# Reading the interface between a minibinder and an ester cyclase

The starting design is a helical minibinder of 87 residues, lying with its second helix against an ester cyclase from Chloroflexota. Every structure and every change in binding described here is a computational prediction, and none comes from an assay.

The target sequence, possibly one domain of the protein: MSNDTNKALVLASIDEGWNTQRLSIFDELFAPDLVDHSVPRDLPATRDGTKTHAARYWSAFPDLRITIDDQIAEADKVVTRWTAHGTHTGRLMGVPPTGKSVIVTGIRVDRVFGGRIVETWAEFDQLGMLLQLGVASALTPSAPAVG

The starting binder: SSMSELIEELEEIVEEMLKSEDGNPVLIAKIYDLIEAMKEVQESGGDEEAREEMREAREELVAAVKKHKGEDPALIARLKEVLEEMQ

Backbone model:
Amino acid sequence: MSNDTNKALVLASIDEGWNTQRLSIFDELFAPDLVDHSVPRDLPATRDGTKTHAARYWSAFPDLRITIDDQIAEADKVVTRWTAHGTHTGRLMGVPPTGKSVIVTGIRVDRVFGGRIVETWAEFDQLGMLLQLGVASALTPSAPAVG
Amino acid sequence: SSMSELIEELEEIVEEMLKSEDGNPVLIAKIYDLIEAMKEVQESGGDEEAREEMREAREELVAAVKKHKGEDPALIARLKEVLEEMQ
């Protein structure tokens, strides 16, 4: 498939899937045998794991929006640089809602075959997110009680 | 029913919701939160902090079920049965 066709497929997974919160779009755009290397270890590295991973973030950030900043395609791979914005109004990874807004960036790599996404890798600024939520701290030494 | 049997039923409910075009992401996420908390209770041997997190996850799911509309009534009924058995 062409680079433009591969980019459009990945763009749709974000604009029509992630940004509209419709799980059924993932069934159209991801292969049934998808391997998603980016899902947390408590989820299967499958299309269902991807859908559950997305559902967790939508529950925590009902206003989640992802903007595509750049896309590069070569051979069967698409690299997407993105920015996500959301307001933390639901539980996330055991953290009750903080009411705080976050802006985080990430990079996603997708392998395309047969008009579907068949393999996904992703990393995003999770530490930056946790710092913005106020549930992580910089490396600042705590003064112990003097004993 | 044992904790493991309840976890299996919750996992089956989620699998069915994931196949639905109208699957509710909030319910799916909260069921998984509860499953995770239940597994932590098992792994910790019943630690009180883990049990409190399980109770909180259950309460959040109960609240989400009450606010929700448009899901398969049979799945909601199955989910309610699990939640009642956990009391």
């Amino acid at each position: 498939m062409s680079n433009d066709t591969n980019k459009a497929l990945v763009l749709a997974s974000i604009d029509e899937g992630w940004n509209t919160q419709r799980l059924s779009i993932f069934d159209e755009l991801f292969a049934p045998d998808l391997v998603d290397h980016s899902v947390p270890r408590d989820l299967p590295a499958t299309r269902d794991g991807t859908k559950t991973h997305a559902a967790r973030y939508w529950s925590a950030f009902p206003d989640l929006r992802i903007t595509i900043d750049d896309q590069i395609a070569e051979a069967d791979k698409v690299v997407t640089r993105w920015t996500a914005h959301g307001t933390h109004t639901g539980r996330l990874m055991g953290v009750p809602p903080t009411g705080k807004s976050v802006i985080v960036t990430g990079i996603r790599v997708d392998r395309v075959f047969g008009g579907r996404i068949v393999e996904t890798w992703a990393e995003f600024d999770q530490l930056g997110m946790l710092l913005q939520l106020g549930v992580a701290s910089a490396l600042t030494p705590s003064a112990p009680a003097v004993g | 029913s044992s904790m493991s049997e309840l976890i299996e039923e919750l996992e089956e409910i989620v699998e069915e919701m994931l196949k639905s075009e109208d699957g509710n992401p909030v319910l799916i996420a909260k069921i998984y939160d509860l499953i995770e908390a239940m597994k932590e209770v098992q792994e910790s041997g019943g630690d009180e902090e883990a049990r409190e997190e399980m109770r909180e996850a259950r309460e959040e799911l109960v609240a989400a079920v009450k606010k929700h509309k448009g899901e398969d009534p049979a799945l909601i009924a199955r989910l309610k049965e699990v939640l009642e058995e956990m009391q």

From helix 1, the binder's L18 rests against the target's D48 and K51, and its backbone hydrogen-bonds to K51. Along helix 2, P25 meets the target's A55 and W58, I28 meets A55, and Y32 covers L43 and T52. The binder's E36 sits near another acid, the target's D42. From helix 3, E56 and E60 form salt bridges with the target's loop residue R91.

Mutations are always in the binder, and each design is built on and compared with the working design, the best so far.

## Design 1: E36→Q and A57→V

With E36→Q and A57→V, computed binding goes up sharply. Glutamine removes the negative charge beside the target's D42 and only grazes that residue. On helix 3, valine reaches the target's R91, where alanine made no lasting contact. Less repulsion and added packing are both plausible causes, but their shares cannot be separated. This becomes the working design.

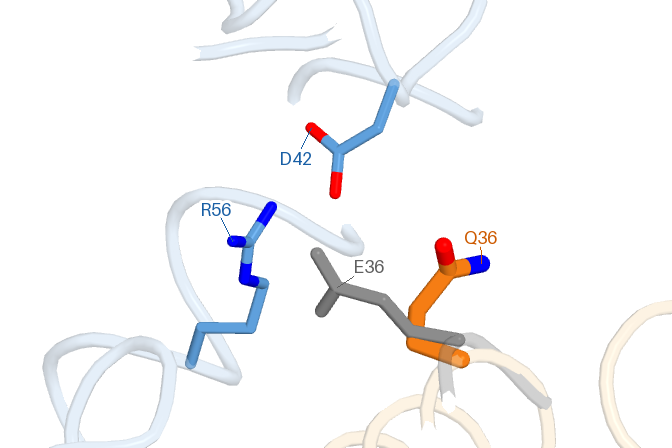
E36→Q near the target's D42 and R56, with the old side chain in gray, the new one in orange and target residues in blue. Here and below, any dashes link polar atoms that lie close in one sampled model; only those that persist from model to model count as bonds in the text.

## Design 2: D33→Q

D33→Q sends computed binding far down. The aspartate, on helix 2, only brushed the target's R91, and with glutamine the binder cannot be placed reliably. So faint a contact does not explain the size of the drop. D33 stays.

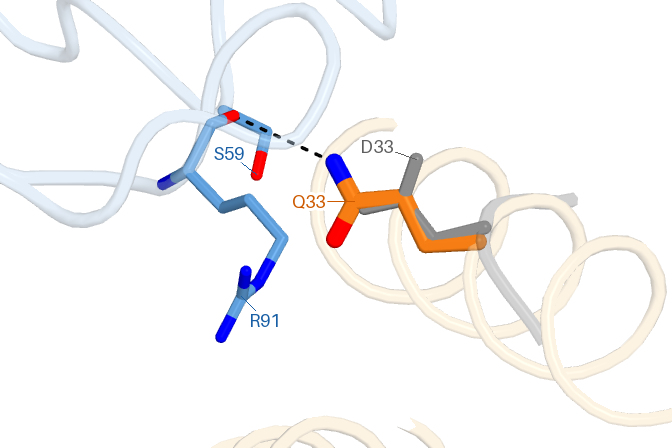
D33→Q with the target's S59 and R91.

## Design 3: L18→G, I28→A and Q36→M

Combining L18→G, I28→A and Q36→M takes computed binding down steeply. Glycine gives up the leucine's packing against the target's D48 and K51, along with the backbone hydrogen bond. The light touch at position 28 moves from the target's L23 and A55 to T52, while methionine skims D42 as glutamine did. Lost hydrophobic bulk is a likely cause, though no mutation is isolated. None is kept.

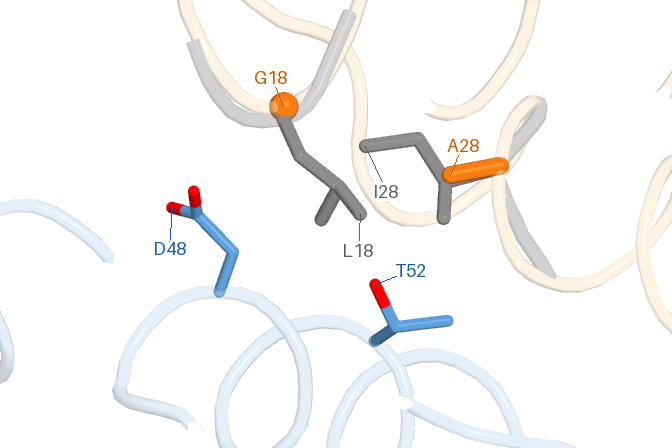
L18→G and I28→A with the target's D48 and T52, the old binder laid onto the new pose.

## Design 4: V26→D

Computed binding goes up with V26→D. Early in helix 2, valine only grazed the target's S59. Aspartate hydrogen-bonds to that serine, and the binder's K30 now does too. A polar side chain probably suits this spot beside a hydroxyl better than a hydrophobic one. D26 joins the working design.

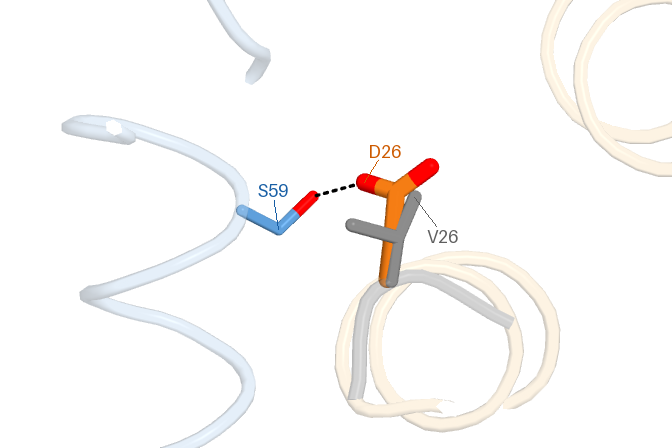
V26→D beside the target's S59.

## Design 5: L18→I and E21→K

L18→I with E21→K leaves computed binding about level. Isoleucine preserves the leucine's contacts and adds the target's T52, while loop position 21 just brushes the target's S24 with either charge. The binder's K19 gains a salt bridge to the target's D48, but A29 loses its packing against A55 and R56, and Y32 against D42. The gains and losses may cancel, and the pair is not adopted.

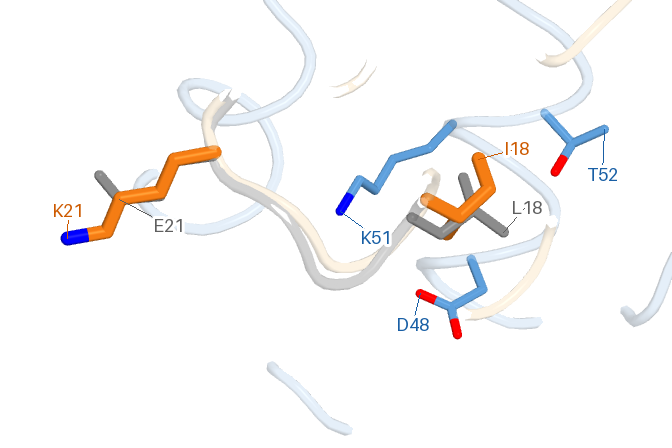
L18→I and E21→K with the target's D48, K51 and T52.

## Design 6: D33→S and Q36→K

Under D33→S and Q36→K, computed binding goes down a long way. Serine loses the faint contact with the target's R91. Lysine might be expected to pair with the target's D42, yet it hardly reaches it. The binder's Y32 also loses its packing and hydrogen bonds with D42. This edge of the interface appears disturbed, but which change matters is unclear, and both mutations are dropped.

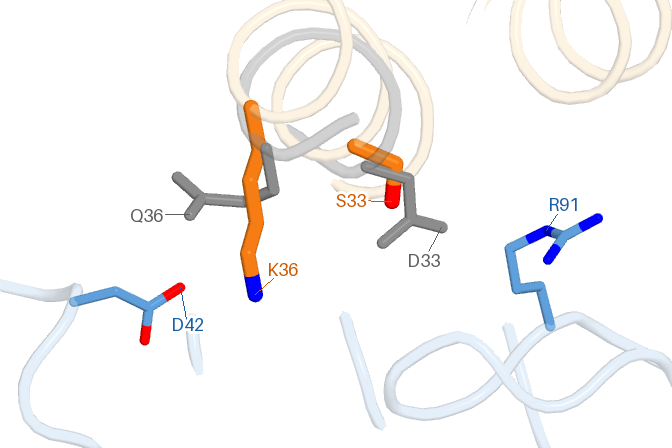
Q36→K and D33→S with the target's D42 and R91.

## Design 7: A29→G

A29→G makes little difference to computed binding. The alanine's methyl group, in helix 2, sits against the target's A55 and R56, whereas glycine only skims these and S59. The binder's P25 loses its packing with the target's L23, and Y32 a hydrogen bond to D42. These contacts seem dispensable, but nothing is gained, so A29 remains.

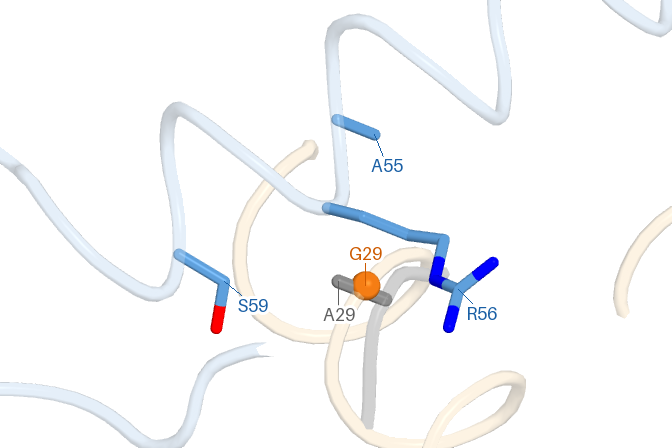
A29→G facing the target's A55, R56 and S59.

## Design 8: A29→K and E53→H

With A29→K and E53→H, computed binding goes down heavily. No dependable bound arrangement emerges, so only the old contacts offer clues. A long, positive lysine may not fit where alanine meets the target's A55 and R56, and histidine removes the helix 3 acid that paired with the target's R91. Either could contribute, and neither is retained.

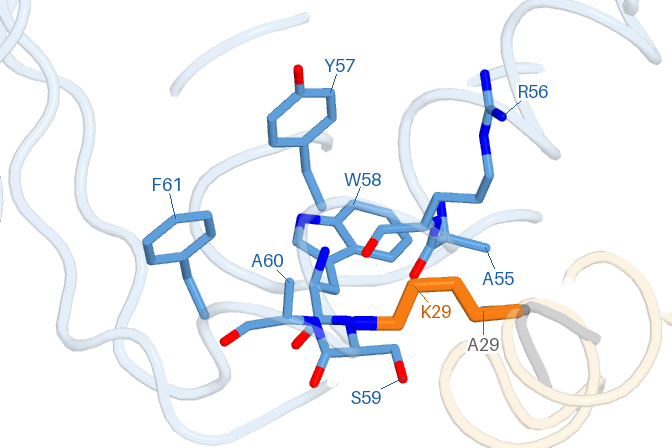
A29→K against the target's stretch from A55 to F61, the variant laid onto the earlier design's pose.

## Design 9: I31→S, Y32→S and D33→Q

Together, I31→S, Y32→S and D33→Q bring computed binding up. Position 31 makes no lasting target contact before or after. The tyrosine lay across the target's D42, L43, T52 and R56 and hydrogen-bonded to D42; serine trades all this for a hydrogen bond to R56. Q33 now lies against the target's R91 and hydrogen-bonds to its backbone. The binder's I28 gains packing with T52 and E60 with R91, while P25 loses L23.

D33→Q alone was very costly in design 2, so its effect depends on its surroundings, which now also include D26. Perhaps removing the bulky ring lets helix 2 settle where the glutamine can reach R91. All three mutations enter the working design.

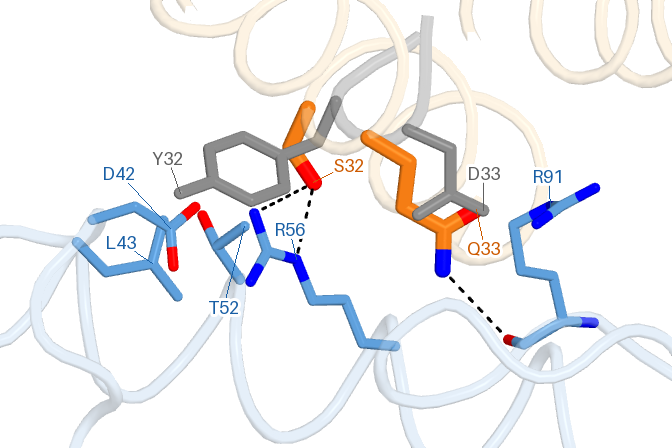
Y32→S and D33→Q with the target's D42, L43, T52, R56 and R91.

## Design 10: L18→F and K30→M

Computed binding goes down with L18→F and K30→M. Phenylalanine spreads onto the target's L23 and T52 as well as D48 and K51, but the backbone hydrogen bond to K51 disappears. Methionine cannot replace the lysine's hydrogen bond to the target's S59, and the binder's Q33 loses its bond to the R91 backbone. The ring may shift the binder, though the two mutations are not separated. Both are discarded.

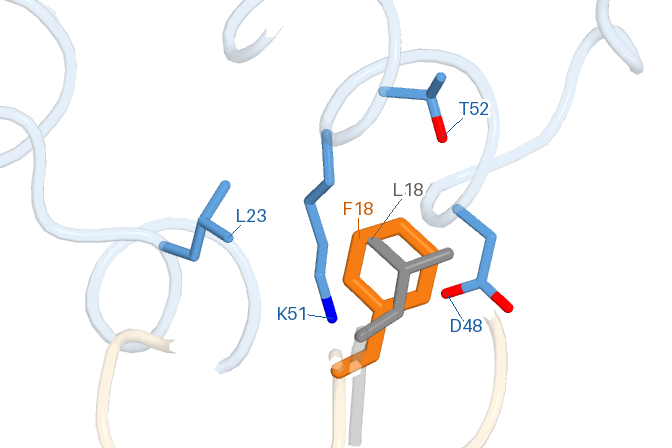
L18→F among the target's L23, D48, K51 and T52.

## Design 11: I28→V and E56→D

After I28→V and E56→D, computed binding holds roughly steady. Valine still rests on the target's T52 and A55, and the binder's P25 regains L23. The shorter aspartate gives up the salt bridge to the target's R91, which may be affordable because the binder's E53 and E60 also pair with that arginine. The working design is unchanged.

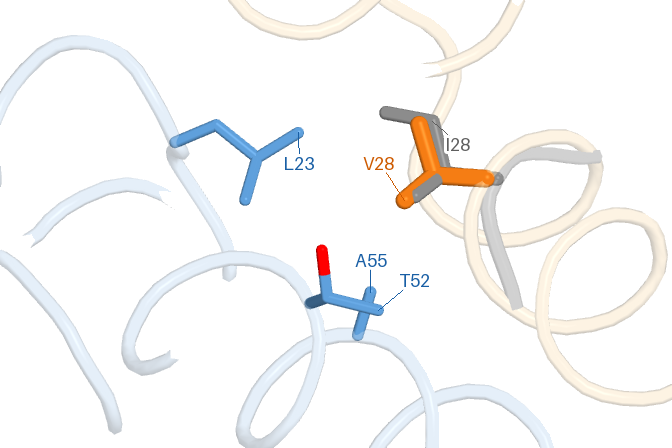
I28→V with the target's L23, T52 and A55.

## Design 12: D26→N

D26→N leaves computed binding essentially where it is. Asparagine keeps the hydrogen bond to the target's S59, although the binder's K30 loses its own. Neither the negative charge nor the lysine's bond looks necessary. D26 is retained.

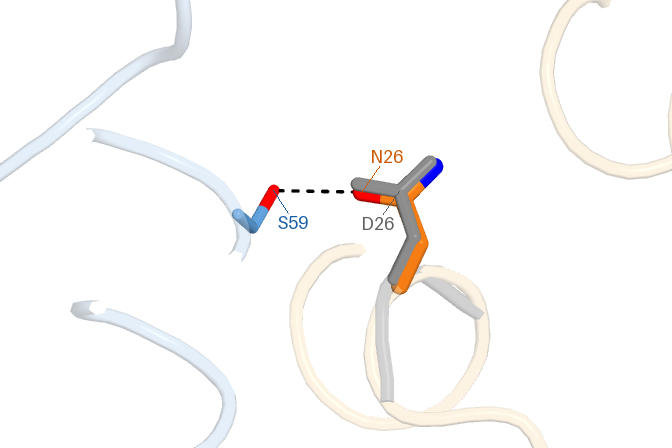
D26→N beside the target's S59.

## Design 13: E53→Q

With E53→Q, computed binding hardly moves. The salt bridge to the target's R91 gives way to a hydrogen bond with the backbone of the target's G94, apparently an even trade. This suggests that the lost acid was not, by itself, the trouble in design 8. E53 stays.

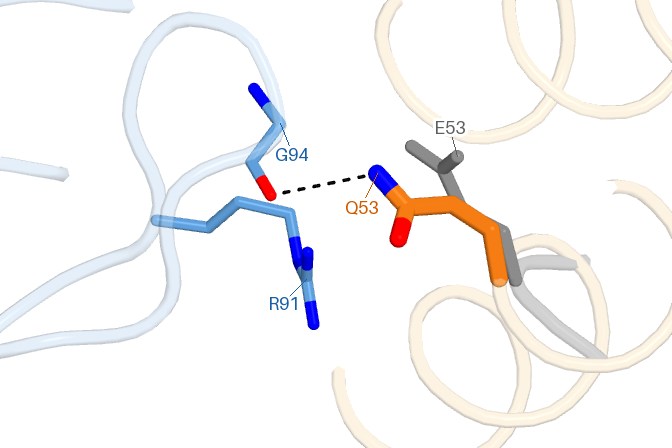
E53→Q with the target's R91 and G94.

## Design 14: Q36→R

Q36→R takes computed binding down. Glutamine by now lies against the target's D42; arginine keeps that contact and extends to M93, but forms no salt bridge. The contacts do not explain the decline, although a positive charge near the target's R56 could be unfavorable. The working design keeps Q36.

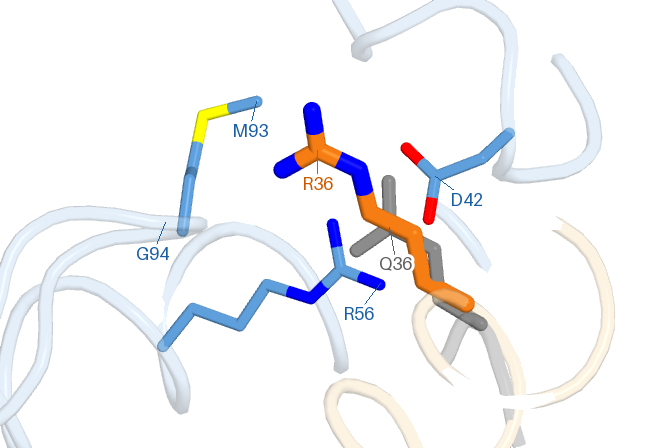
Q36→R with the target's D42, R56, M93 and G94.

## Design 15: D26→Q

Computed binding is much the same with D26→Q. The longer glutamine only brushes the target's S59, and the hydrogen bonds from binder positions 26 and 30 both vanish. The gain in design 4 may therefore owe more to replacing valine with a polar residue than to those bonds. D26 remains.

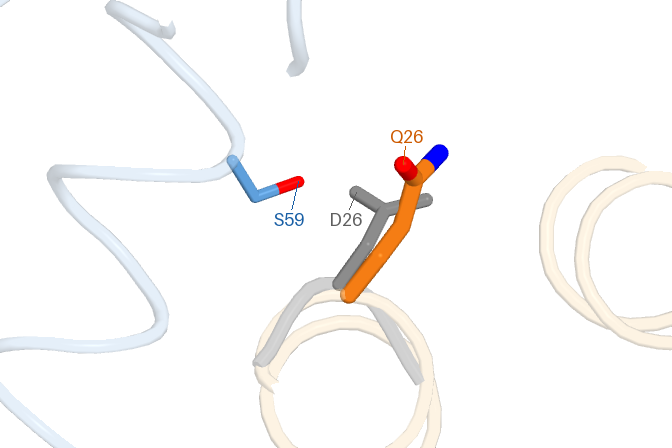
D26→Q beside the target's S59.

## Design 16: Q33→E and V57→A

When Q33→E is paired with V57→A, computed binding goes down. Glutamate lacks the amide that can donate a hydrogen bond to the target's R91 backbone, and it only grazes R56 and R91. Alanine loses the valine's packing against R91. The binder's E53 also loses its salt bridge, and A29 its contact with A55. Both mutations loosen the hold on R91, a plausible shared cause, and neither is kept.

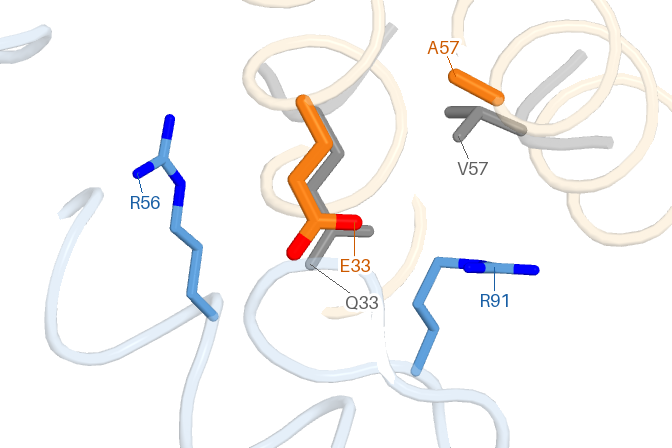
Q33→E and V57→A with the target's R56 and R91.

## Design 17: L18→S, I28→T and E60→W

L18→S, I28→T and E60→W drive computed binding far down. The binder adopts a different pose. Tryptophan leaves the target's R91 to lie against L23, K51, T52 and A55 and hydrogen-bond to D48, roughly the patch that the binder's L18 and I28 occupied. S18 ends up grazing R91, and T28 has no lasting contact. Making those positions polar while adding a large ring elsewhere probably favors the reorientation. The mutations are set aside.

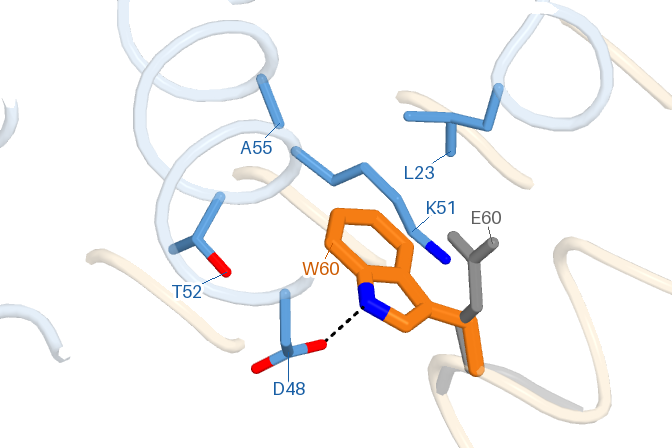
E60→W with the target's L23, D48, K51, T52 and A55, the old binder laid onto the new pose.

## The final design

The best overall is design 9, carrying V26→D, I31→S, Y32→S, D33→Q, E36→Q and A57→V. Its computed binding is far above that of the start, and its interface is predicted with confidence.

Its sequence: SSMSELIEELEEIVEEMLKSEDGNPDLIAKSSQLIQAMKEVQESGGDEEAREEMREVREELVAAVKKHKGEDPALIARLKEVLEEMQ

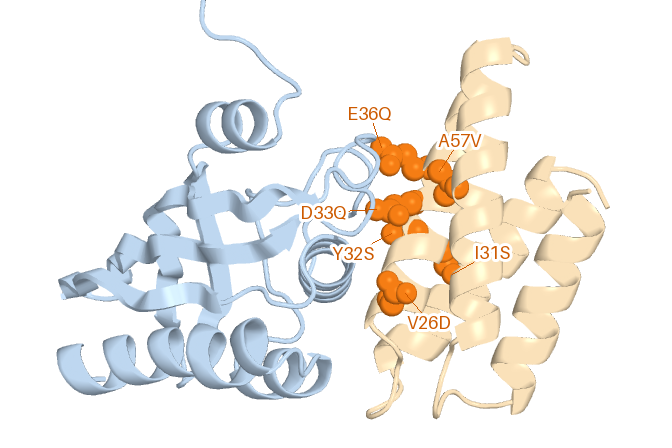
The whole final complex, with the target in pale blue, the binder in pale orange and side chains that differ from the start as orange spheres.

## What this target wants from a binder

On the target's helical face, from D48 to A55, the predictions favor aliphatic side chains: leucine or isoleucine at binder position 18, with its backbone bond to K51, and isoleucine or valine at 28. The binder's P25, never varied, sits against A55 and W58. Position 29 is best kept small, and position 26, beside the target's S59, polar, with or without a charge.

Around the target's R91, they favor packing from V57, a backbone hydrogen bond from Q33, and nearby acids at 53, 56 and 60, though the salt bridge from either 53 or 56 appears expendable. Q33 is favored only in the setting that includes S31 and S32, with the latter bonding to the target's R56. Beside the target's D42, neutral glutamine is the preferred choice at 36.

The predictions argue against a charge of either sign at 36, a long basic residue at 29, an aromatic ring at 18 or 60, and stripping the hydrophobic bulk from 18 and 28 together. Of these, only arginine at 36 is tested alone, so the other warnings rest on combined mutations.